The target was the ribonuclease P protein component from the Bacteroidota/Chlorobiota group.

Target sequence: MKKGQSSQYSRLVGQRLRLPRAAILRGKERFQTLFSSSTVLRQPHVQLRFRVSPSSEPSQQTAFVVSKRHGNAVTRNRLKRQMRECYRRNQHAWRMEPDLQPTPHRSNALAVDALFMIQSSHVEPSQLETEMLTLMANGQERLKTWVHG

Starting minibinder sequence: DREELLEEIKEELRELVAEFFKNSRENKYTFEEFEESLEELVKDFKKEKKKYDEDAQDELFDAFVEMVLEELENDEEIEIVFKVFSKVFSQ

A model of the two together, with the target as the first chain:
Amino acid sequence: MKKGQSSQYSRLVGQRLRLPRAAILRGKERFQTLFSSSTVLRQPHVQLRFRVSPSSEPSQQTAFVVSKRHGNAVTRNRLKRQMRECYRRNQHAWRMEPDLQPTPHRSNALAVDALFMIQSSHVEPSQLETEMLTLMANGQERLKTWVHG
Amino acid sequence: DREELLEEIKEELRELVAEFFKNSRENKYTFEEFEESLEELVKDFKKEKKKYDEDAQDELFDAFVEMVLEELENDEEIEIVFKVFSKVFSQ
């Protein structure tokens, strides 16, 4: 049963955040899709695990994980924030352009479920951003191969 | 009140997950022993969360997944966790 009510957080902000709550990976069905089959891409300090599914509208849900071995809560929250901000500024990298879809249909959307995980906390912010961008670019190339296949 | 109860349940769950990983590392589980014991933990969680309504089950699922992922130290553990999650939660 759906409740049909807006989230408290989105109402309280008052100003549109660039990464909305709907973009956060949540729920058994989306996580289960990722657990059962995902593509793994790696960089020295961060990895990306993701899965693509057909959808009537674009949907990008992403989670950011930092293991306890990488530091205290302050350090882990900083790393999560850095990954989230980099993703937010570049989230369009997952959008498939119409000419990359083989179907003649008007709908050309994909649902992407993604998980970014820190591999090592010994990374400068600029290097982490470079690695995140590389992962997203390589992920987009995998989307093209998957679609055209 | 409801939020308070749910947060208490999440804290108990966090302690359970933390204790599992502590025991696994102190007893130097092989990857096979880790996988078998993790499967038991995940099955127990799946069973226990059914005692709650659907909204609470969703929140507990998300929390449990995050708590487990935060404990992982290497790629082998990640692969095993994904395998076990896929197996147990698909049933």
């Amino acid at each position: 049963m759906k409740k049909g009510q807006s989230s408290q957080y989105s109402r309280l902000v008052g100003q549109r955040l660039r990464l909305p709550r709907a973009a956060i990976l949540r729920g058994k069905e989306r996580f289960q899709t990722l657990f059962s089959s995902s593509t793994v891409l790696r960089q020295p300090h961060v990895q990306l695990r993701f899965r693509v599914s057909p959808s009537s509208e674009p949907s990008q849900q992403t989670a950011f994980v930092v293991s306890k071995r990488h530091g205290n809560a302050v350090t882990r929250n900083r790393l999560k924030r850095q990954m989230r901000e980099c993703y937010r500024r570049n989230q369009h990298a997952w959008r498939m352009e119409p000419d990359l879809q083989p179907t003649p249909h008007r709908s050309n959307a994909l649902a992407v479920d993604a998980l970014f995980m820190i591999q090592s906390s010994h990374v400068e912010p600029s290097q982490l951003e470079t690695e995140m961008l590389t992962l997203m670019a390589n992920g987009q190339e995998r989307l093209k191969t998957w679609v055209h296949g | 009140d409801r939020e308070e109860l749910l947060e208490e349940i999440k804290e108990e769950l966090r302690e359970l997950v933390a204790e599992f990983f502590k025991n696994s590392r102190e007893n130097k589980y092989t990857f096979e022993e880790f996988e078998e014991s993790l499967e038991e933990l995940v099955k127990d969680f799946k069973k226990e969360k059914k005692k709650y309504d659907e909204d609470a089950q969703d929140e507990l699922f998300d929390a449990f997944v995050e708590m487990v992922l935060e404990e992982l130290e290497n790629d082998e553990e990640i692969e095993i966790v994904f395998k076990v999650f896929s197996k147990v939660f698909s049933q």

All structures and binding outcomes described here were computed, not measured.

## Trial 1: I78V and F89H

With I78V and F89H applied to the starting binder, contact with the target was predicted to weaken greatly. Binder Val78, though smaller than isoleucine, still lay against target Arg49 and Met117. Further along helix 4, Phe89 had only grazed target Lys28 and Gln32, whereas His89 rested on Gln32. The binder also shifted, and its Phe61 left target Gly27. That movement may explain the loss, but neither substitution was isolated. The starting design remained the parent sequence.

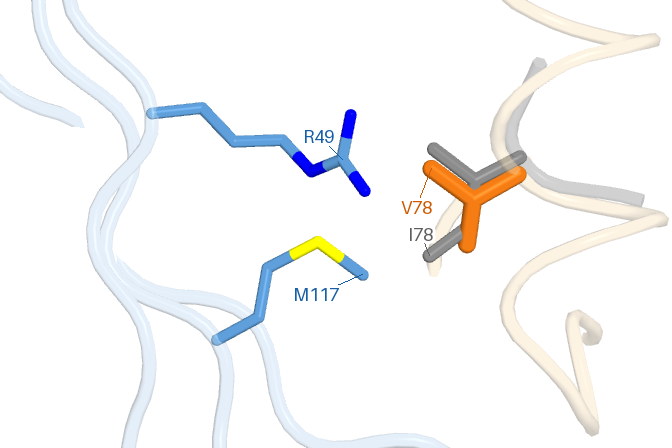
I78V with target Arg49 and Met117, the old binder overlaid on the new pose, with the old side chain gray, the new one orange and target residues blue. These views use one predicted model apiece and draw its polar contacts as dashes; the text counts only contacts that most of the models share.

## Trial 2: A56M and E70D

The predicted change in binding for A56M and E70D was a decrease. Binder position 56 had no lasting target contact as either residue. Glu70, in helix 3, had formed a salt bridge with target Lys80 and backbone hydrogen bonds to target Ser67 and Lys68. Asp70 kept only the Lys68 bond, and binder Glu66 also lost its bridge to Lys80. Aspartate has the same charge but is a carbon shorter, so reach probably mattered. Neither substitution was kept.

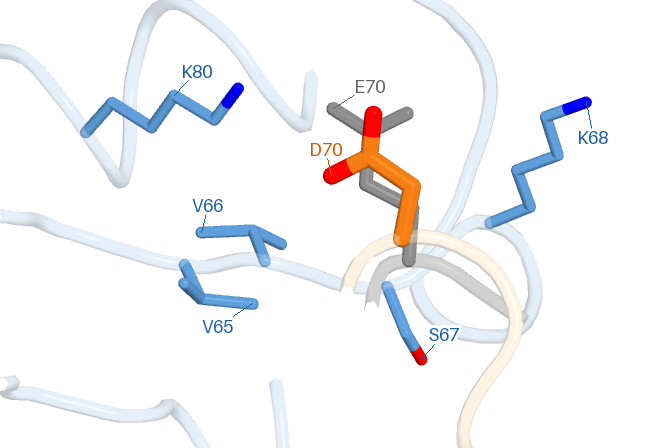
E70D with target Ser67, Lys68 and Lys80.

## Trial 3: E70D and E73M

Applied to the parent sequence, E70D and E73M were predicted to disfavor binding strongly. Binder Asp70 again lost the links to target Ser67 and Lys80. In the following loop, Met73 lay against target Arg69 and made a backbone hydrogen bond to it, just as Glu73 had. Removing a negative charge beside that arginine may have added to the cost. The pair was discarded.

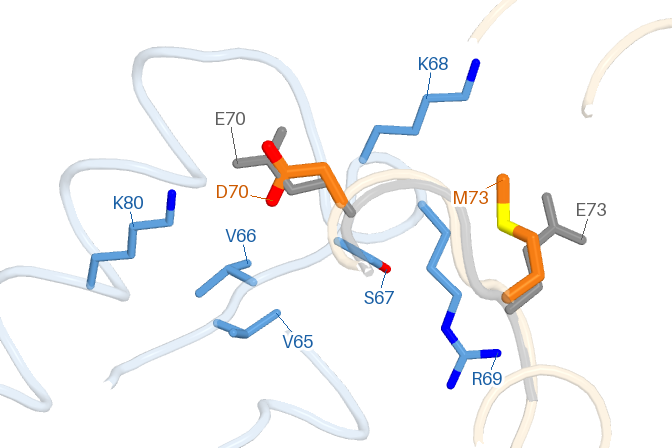
E70D and E73M with target Ser67, Lys68, Arg69 and Lys80.

## Trial 4: L69W and F85M

Carrying L69W and F85M, the design was expected to bind far more weakly than the parent sequence. Binder Leu69 had rested on Val65 in a target strand, and binder Phe85 on target Phe35. The variant could not be placed reliably, so its contacts were unknown. Tryptophan may have been too bulky for the leucine's space, although the two effects could not be separated here. The parent sequence stood.

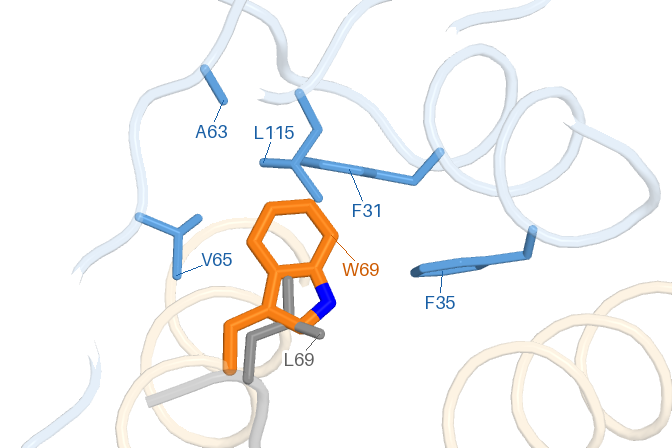
L69W with target Phe31, Phe35, Val65 and Leu115.

## Trial 5: D75H

When D75H was applied alone, the modelled hold on the target weakened sharply. Binder Asp75, near the start of helix 4, had made a salt bridge with target Arg42 and a hydrogen bond to target Gln47. His75 merely leaned on Arg42, and binder Lys49 came close to the like charge of target Lys28. A largely neutral ring probably could not replace a carboxylate beside arginine. Asp75 was retained.

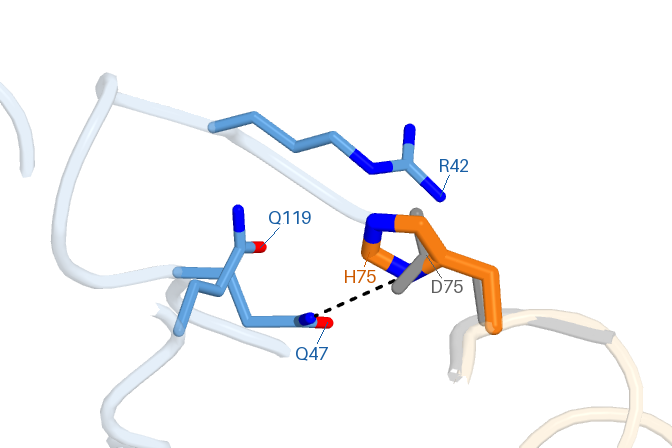
D75H with target Arg42, Gln47 and Gln119.

## Trial 6: F61Q and F82Q

For F61Q and F82Q, the computed effect on binding was a large decrease. Binder Phe61, in helix 3, had covered target Gly27, Lys28 and Phe31. Binder Phe82, in helix 4, had nestled among target Leu34, Phe35, Arg49 and Leu115. No dependable complex emerged for the variant, which was dropped. Polar glutamines were probably poor replacements for aromatic rings on this largely hydrophobic surface.

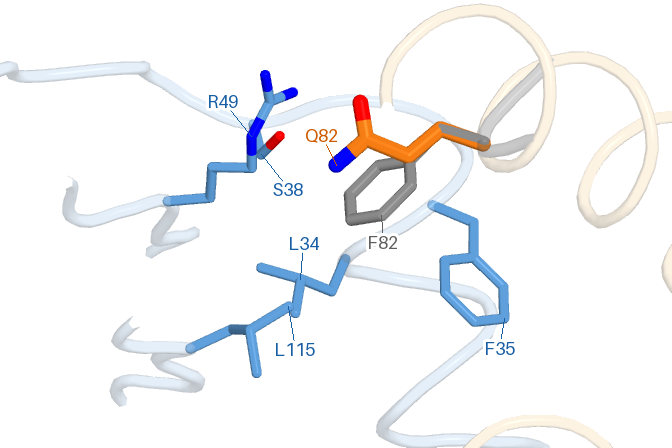
F82Q, overlaid on the earlier pose, with target Leu34, Phe35, Arg49 and Leu115.

## Trial 7: L69I and E73A

In the parent sequence, L69I and E73A heavily disfavored predicted binding. Binder Leu69 had touched target Val65, and binder Glu73 had engaged target Arg69, but the variant's placement was uncertain. Isoleucine branches nearer the backbone than leucine, so this result and trial 4 suggested that shape mattered at position 69. Losing the charge of Glu73 was also a plausible cause. Neither change was carried forward.

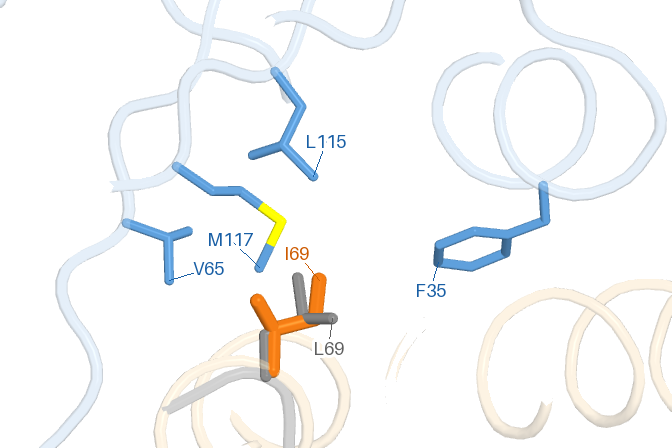
L69I, overlaid on the earlier pose, with target Phe35, Val65, Leu115 and Met117.

## Trial 8: D62L and F89T

With D62L and F89T, the design was predicted to be a weaker binder than the parent sequence. Binder Asp62 had formed a salt bridge with Arg26 and a hydrogen bond to the backbone of Gly27, both in a target loop. The variant sat differently, with Leu62 against target Gln61, Thr62 and Ala63, and Thr89 against target Thr33 and Phe35. The aspartate's polar links may have helped set the original orientation. The parent sequence was unchanged.

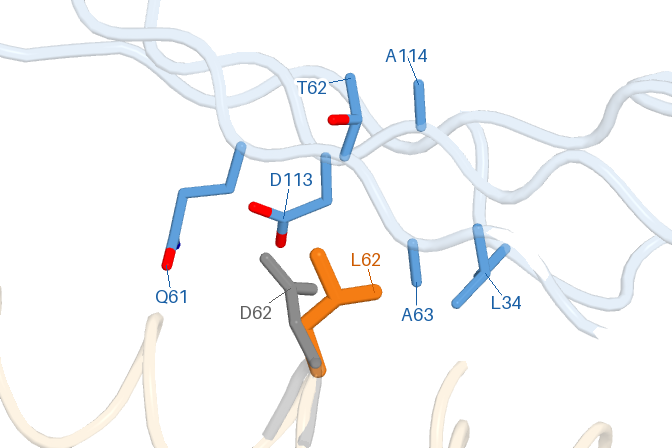
D62L with target Gln61, Thr62 and Ala63, the old binder overlaid on the new pose.

## Trial 9: V65L and F82W

Once V65L and F82W were applied, contact with the target was expected to weaken greatly. The binder's Val65 had fitted against target Phe31 and Phe35, and its Phe82 had also met Phe35. Both replacements were hydrophobic but larger, and no trustworthy binding arrangement was found. One or both may have overfilled an already snug patch. They were set aside.

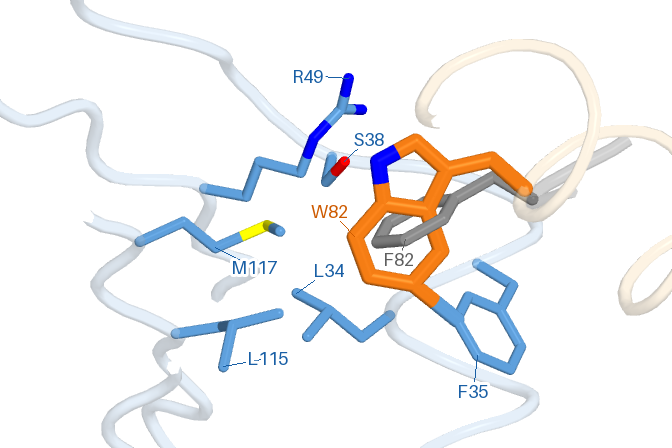
F82W with target Leu34, Phe35, Arg49 and Leu115.

## Trial 10: D75S and I78V

The modelled result of D75S and I78V was a decrease in binding. Binder Ser75 made no persistent contact, giving up the aspartate's links to target Arg42 and Gln47, while binder Val78 only brushed target Arg49 and Met117. The smaller side chains seemed to loosen helix 4 from the target's strands, consistent with the value of Asp75 in trial 5. Neither was adopted.

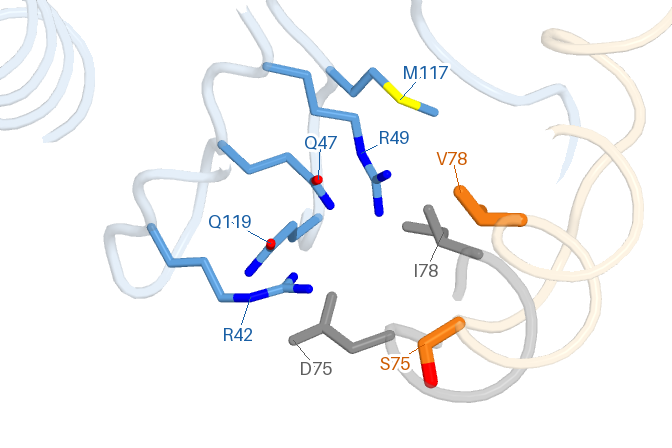
D75S and I78V with target Arg42, Gln47, Arg49 and Met117.

## Trial 11: F61M and L72N

Introduced into the parent sequence, F61M and L72N were computed to disfavor binding strongly. Binder Phe61 had lain across target Gly27, Lys28 and Phe31, and binder Leu72 had hydrogen-bonded through its backbone to target Ser67. The new complex was too uncertain to interpret. Methionine may have missed the ring's flat surface, or asparagine may have altered the binder's loop. Both were rejected.

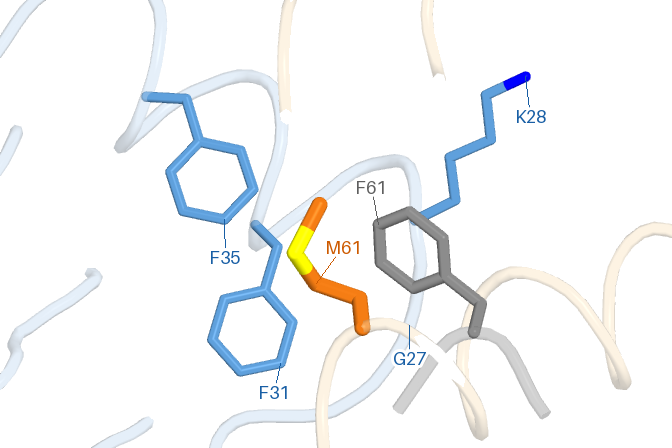
F61M, overlaid on the earlier pose, with target Gly27, Lys28 and Phe31.

## Trial 12: F85M and F89L

Carrying F85M and F89L, the design was predicted to bind more strongly than the parent sequence. Binder Met85 preserved the contact with target Phe35. Where Phe89 had only skimmed target Lys28 and Gln32, Leu89 settled against Lys28 and Phe35. The slimmer hydrophobic pair probably fitted better around that ring, though neither could be credited alone. The result also made L69W the likelier source of the loss in trial 4. This variant became the parent sequence.

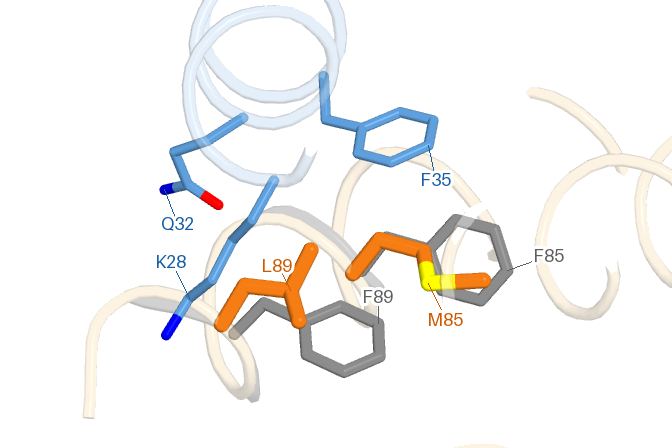
F85M and F89L with target Lys28, Gln32 and Phe35.

## Trial 13: E70A and M85L

When E70A and M85L were applied to the new parent sequence, predicted binding weakened greatly. Binder Ala70 kept the backbone hydrogen bonds to target Ser67 and Lys68 but could not pair with Lys80. Binder Leu85 still met target Phe35, yet binder Phe82 lost target Leu34 and binder Leu89 lost target Lys28. Both the missing charge and the looser packing may have contributed. The variant was dropped.

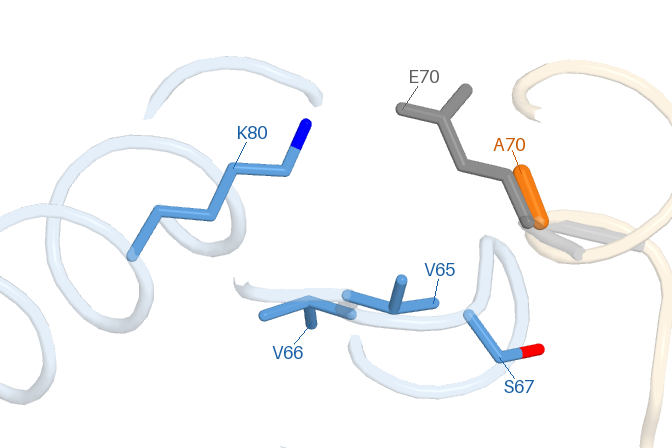
E70A with target Val65, Val66, Ser67 and Lys80.

## Trial 14: E70A and S86T

The expected change in binding for E70A and S86T was a steep decrease. Binder Ala70 again lacked the bridge to target Lys80. Binder Ser86 had touched target Phe35 and Ser36 and made a backbone hydrogen bond to Gln32. Thr86 stayed against Ser36 but bonded to the backbones of Phe35 and Ser36 instead. Binder Leu89 gained target Gln32, while binder Phe82 lost target Leu115. The lost salt bridge, common to every variant at position 70, was a likely contributor. Neither substitution was kept.

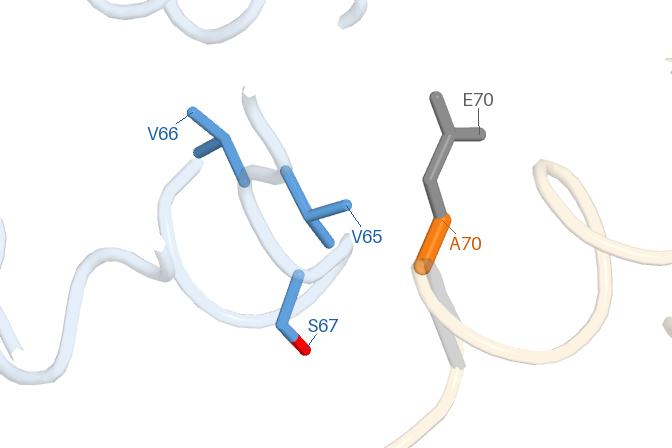
E70A with target Val65, Val66 and Ser67, the old binder overlaid on the new pose.

## Trial 15: E66Y

Applied alone to the parent sequence, E66Y was predicted to favor binding. Binder Glu66, in helix 3, had formed a salt bridge with target Lys80. Tyr66 instead packed against target Phe31, Ala63 and Val65 and hydrogen-bonded to the backbone of target Leu25. Tyrosine probably suited this spot because its ring can cover hydrophobic surface while its hydroxyl meets a polar backbone group. Lys80, meanwhile, still had binder Glu70 as a partner. E66Y joined the parent sequence.

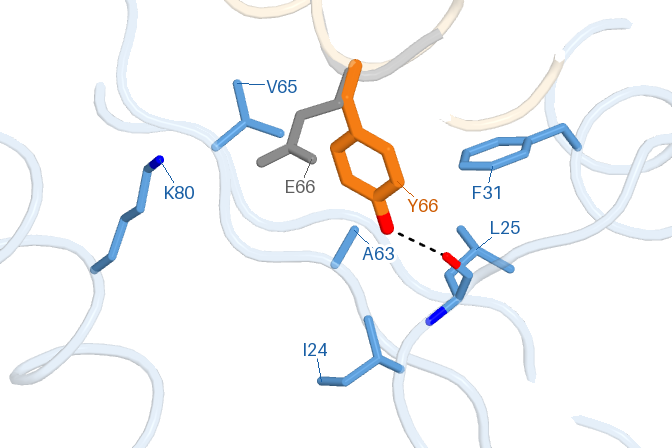
E66Y with target Leu25, Phe31, Ala63, Val65 and Lys80.

## Trial 16: E71R

With E71R, the design was expected to bind about as well as the parent sequence. Binder Glu71 had formed a salt bridge with target Lys68, and Arg71 stayed against that lysine despite their like charges. Binder Glu70 switched its bridge from target Lys80 to Lys68, which may have offset the repulsion. The substitution was not carried forward.

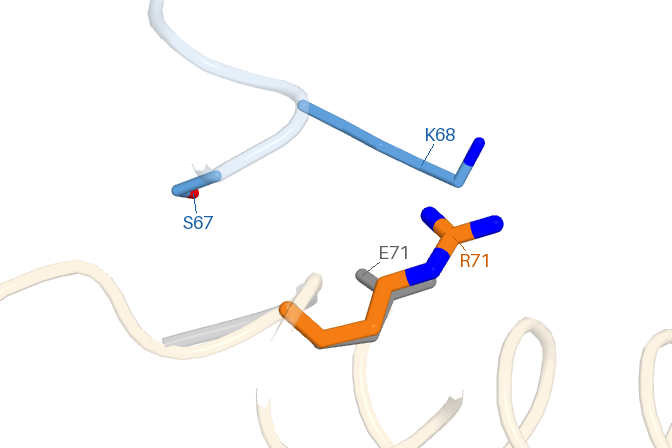
E71R with target Ser67 and Lys68.

## Trial 17: R14D and V65I

When R14D and V65I were applied, modelled binding remained about the same. In helix 1, binder Arg14 had made no stable target contact, whereas Asp14 formed a salt bridge with target Lys68. Binder Ile65 met target Phe31 and Phe35 as valine had, and binder Leu89 gained a backbone hydrogen bond to target Lys28. The contacts did not explain why these additions brought no gain. The parent sequence stood.

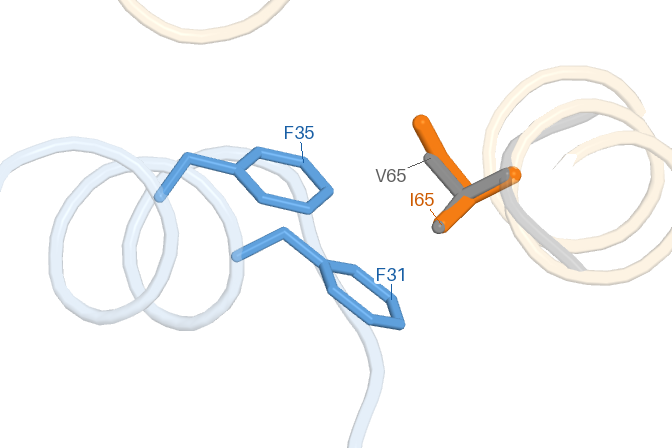
Binder V65I with target Phe31 and Phe35.

## Trial 18: A18S and E79D

For A18S and E79D, there was essentially no predicted change in binding. Binder position 18, in helix 1, only grazed target Lys68 as either residue. Binder Asp79 preserved the glutamate's salt bridge with target Arg49, so a shorter acid apparently sufficed here, unlike at position 70. Neither substitution was adopted.

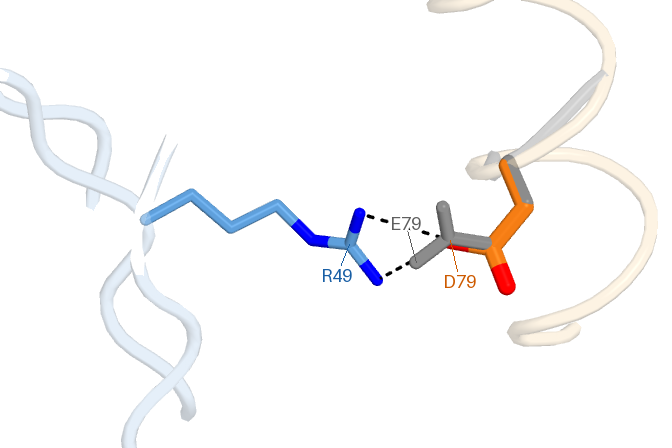
E79D with target Arg49, the old binder overlaid on the new pose.

## The resulting design

The best design carried E66Y, F85M and F89L. It had a confidently modelled interface and was predicted to bind far better than the starting design.

Final sequence: DREELLEEIKEELRELVAEFFKNSRENKYTFEEFEESLEELVKDFKKEKKKYDEDAQDELFDAFVYMVLEELENDEEIEIVFKVMSKVLSQ

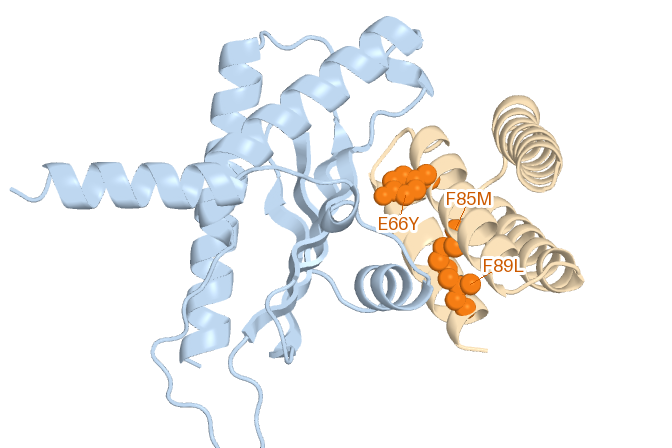
The whole final complex, with the target pale blue, the binder pale orange and the side chains from E66Y, F85M and F89L as orange spheres.

The predictions favored a hydrophobic face on binder helices 3 and 4, centered on target Phe31 and Phe35. It combined aromatic rings at binder positions 61 and 82, tyrosine at 66, valine or isoleucine at 65, leucine at 69, isoleucine at 78, and methionine with leucine at 85 and 89.

Around that face, they favored acids opposite the target's basic residues: binder Asp62 by target Arg26, Glu70 by target Lys80, Asp75 by target Arg42, and either acid at 79 by target Arg49. The backbone of binder residues 70 to 73 added hydrogen bonds to the target loop from Ser67 to Arg69, while binder position 71 tolerated a charge reversal.

The predictions argued against replacing binder Asp75, shortening or neutralizing Glu70, removing the acids at 62 and 73, trimming Ile78, and changing the size, shape or polarity of Phe61, Leu69 or Phe82. Except for Asp75, these cautions rested on paired substitutions and were less certain for any single position.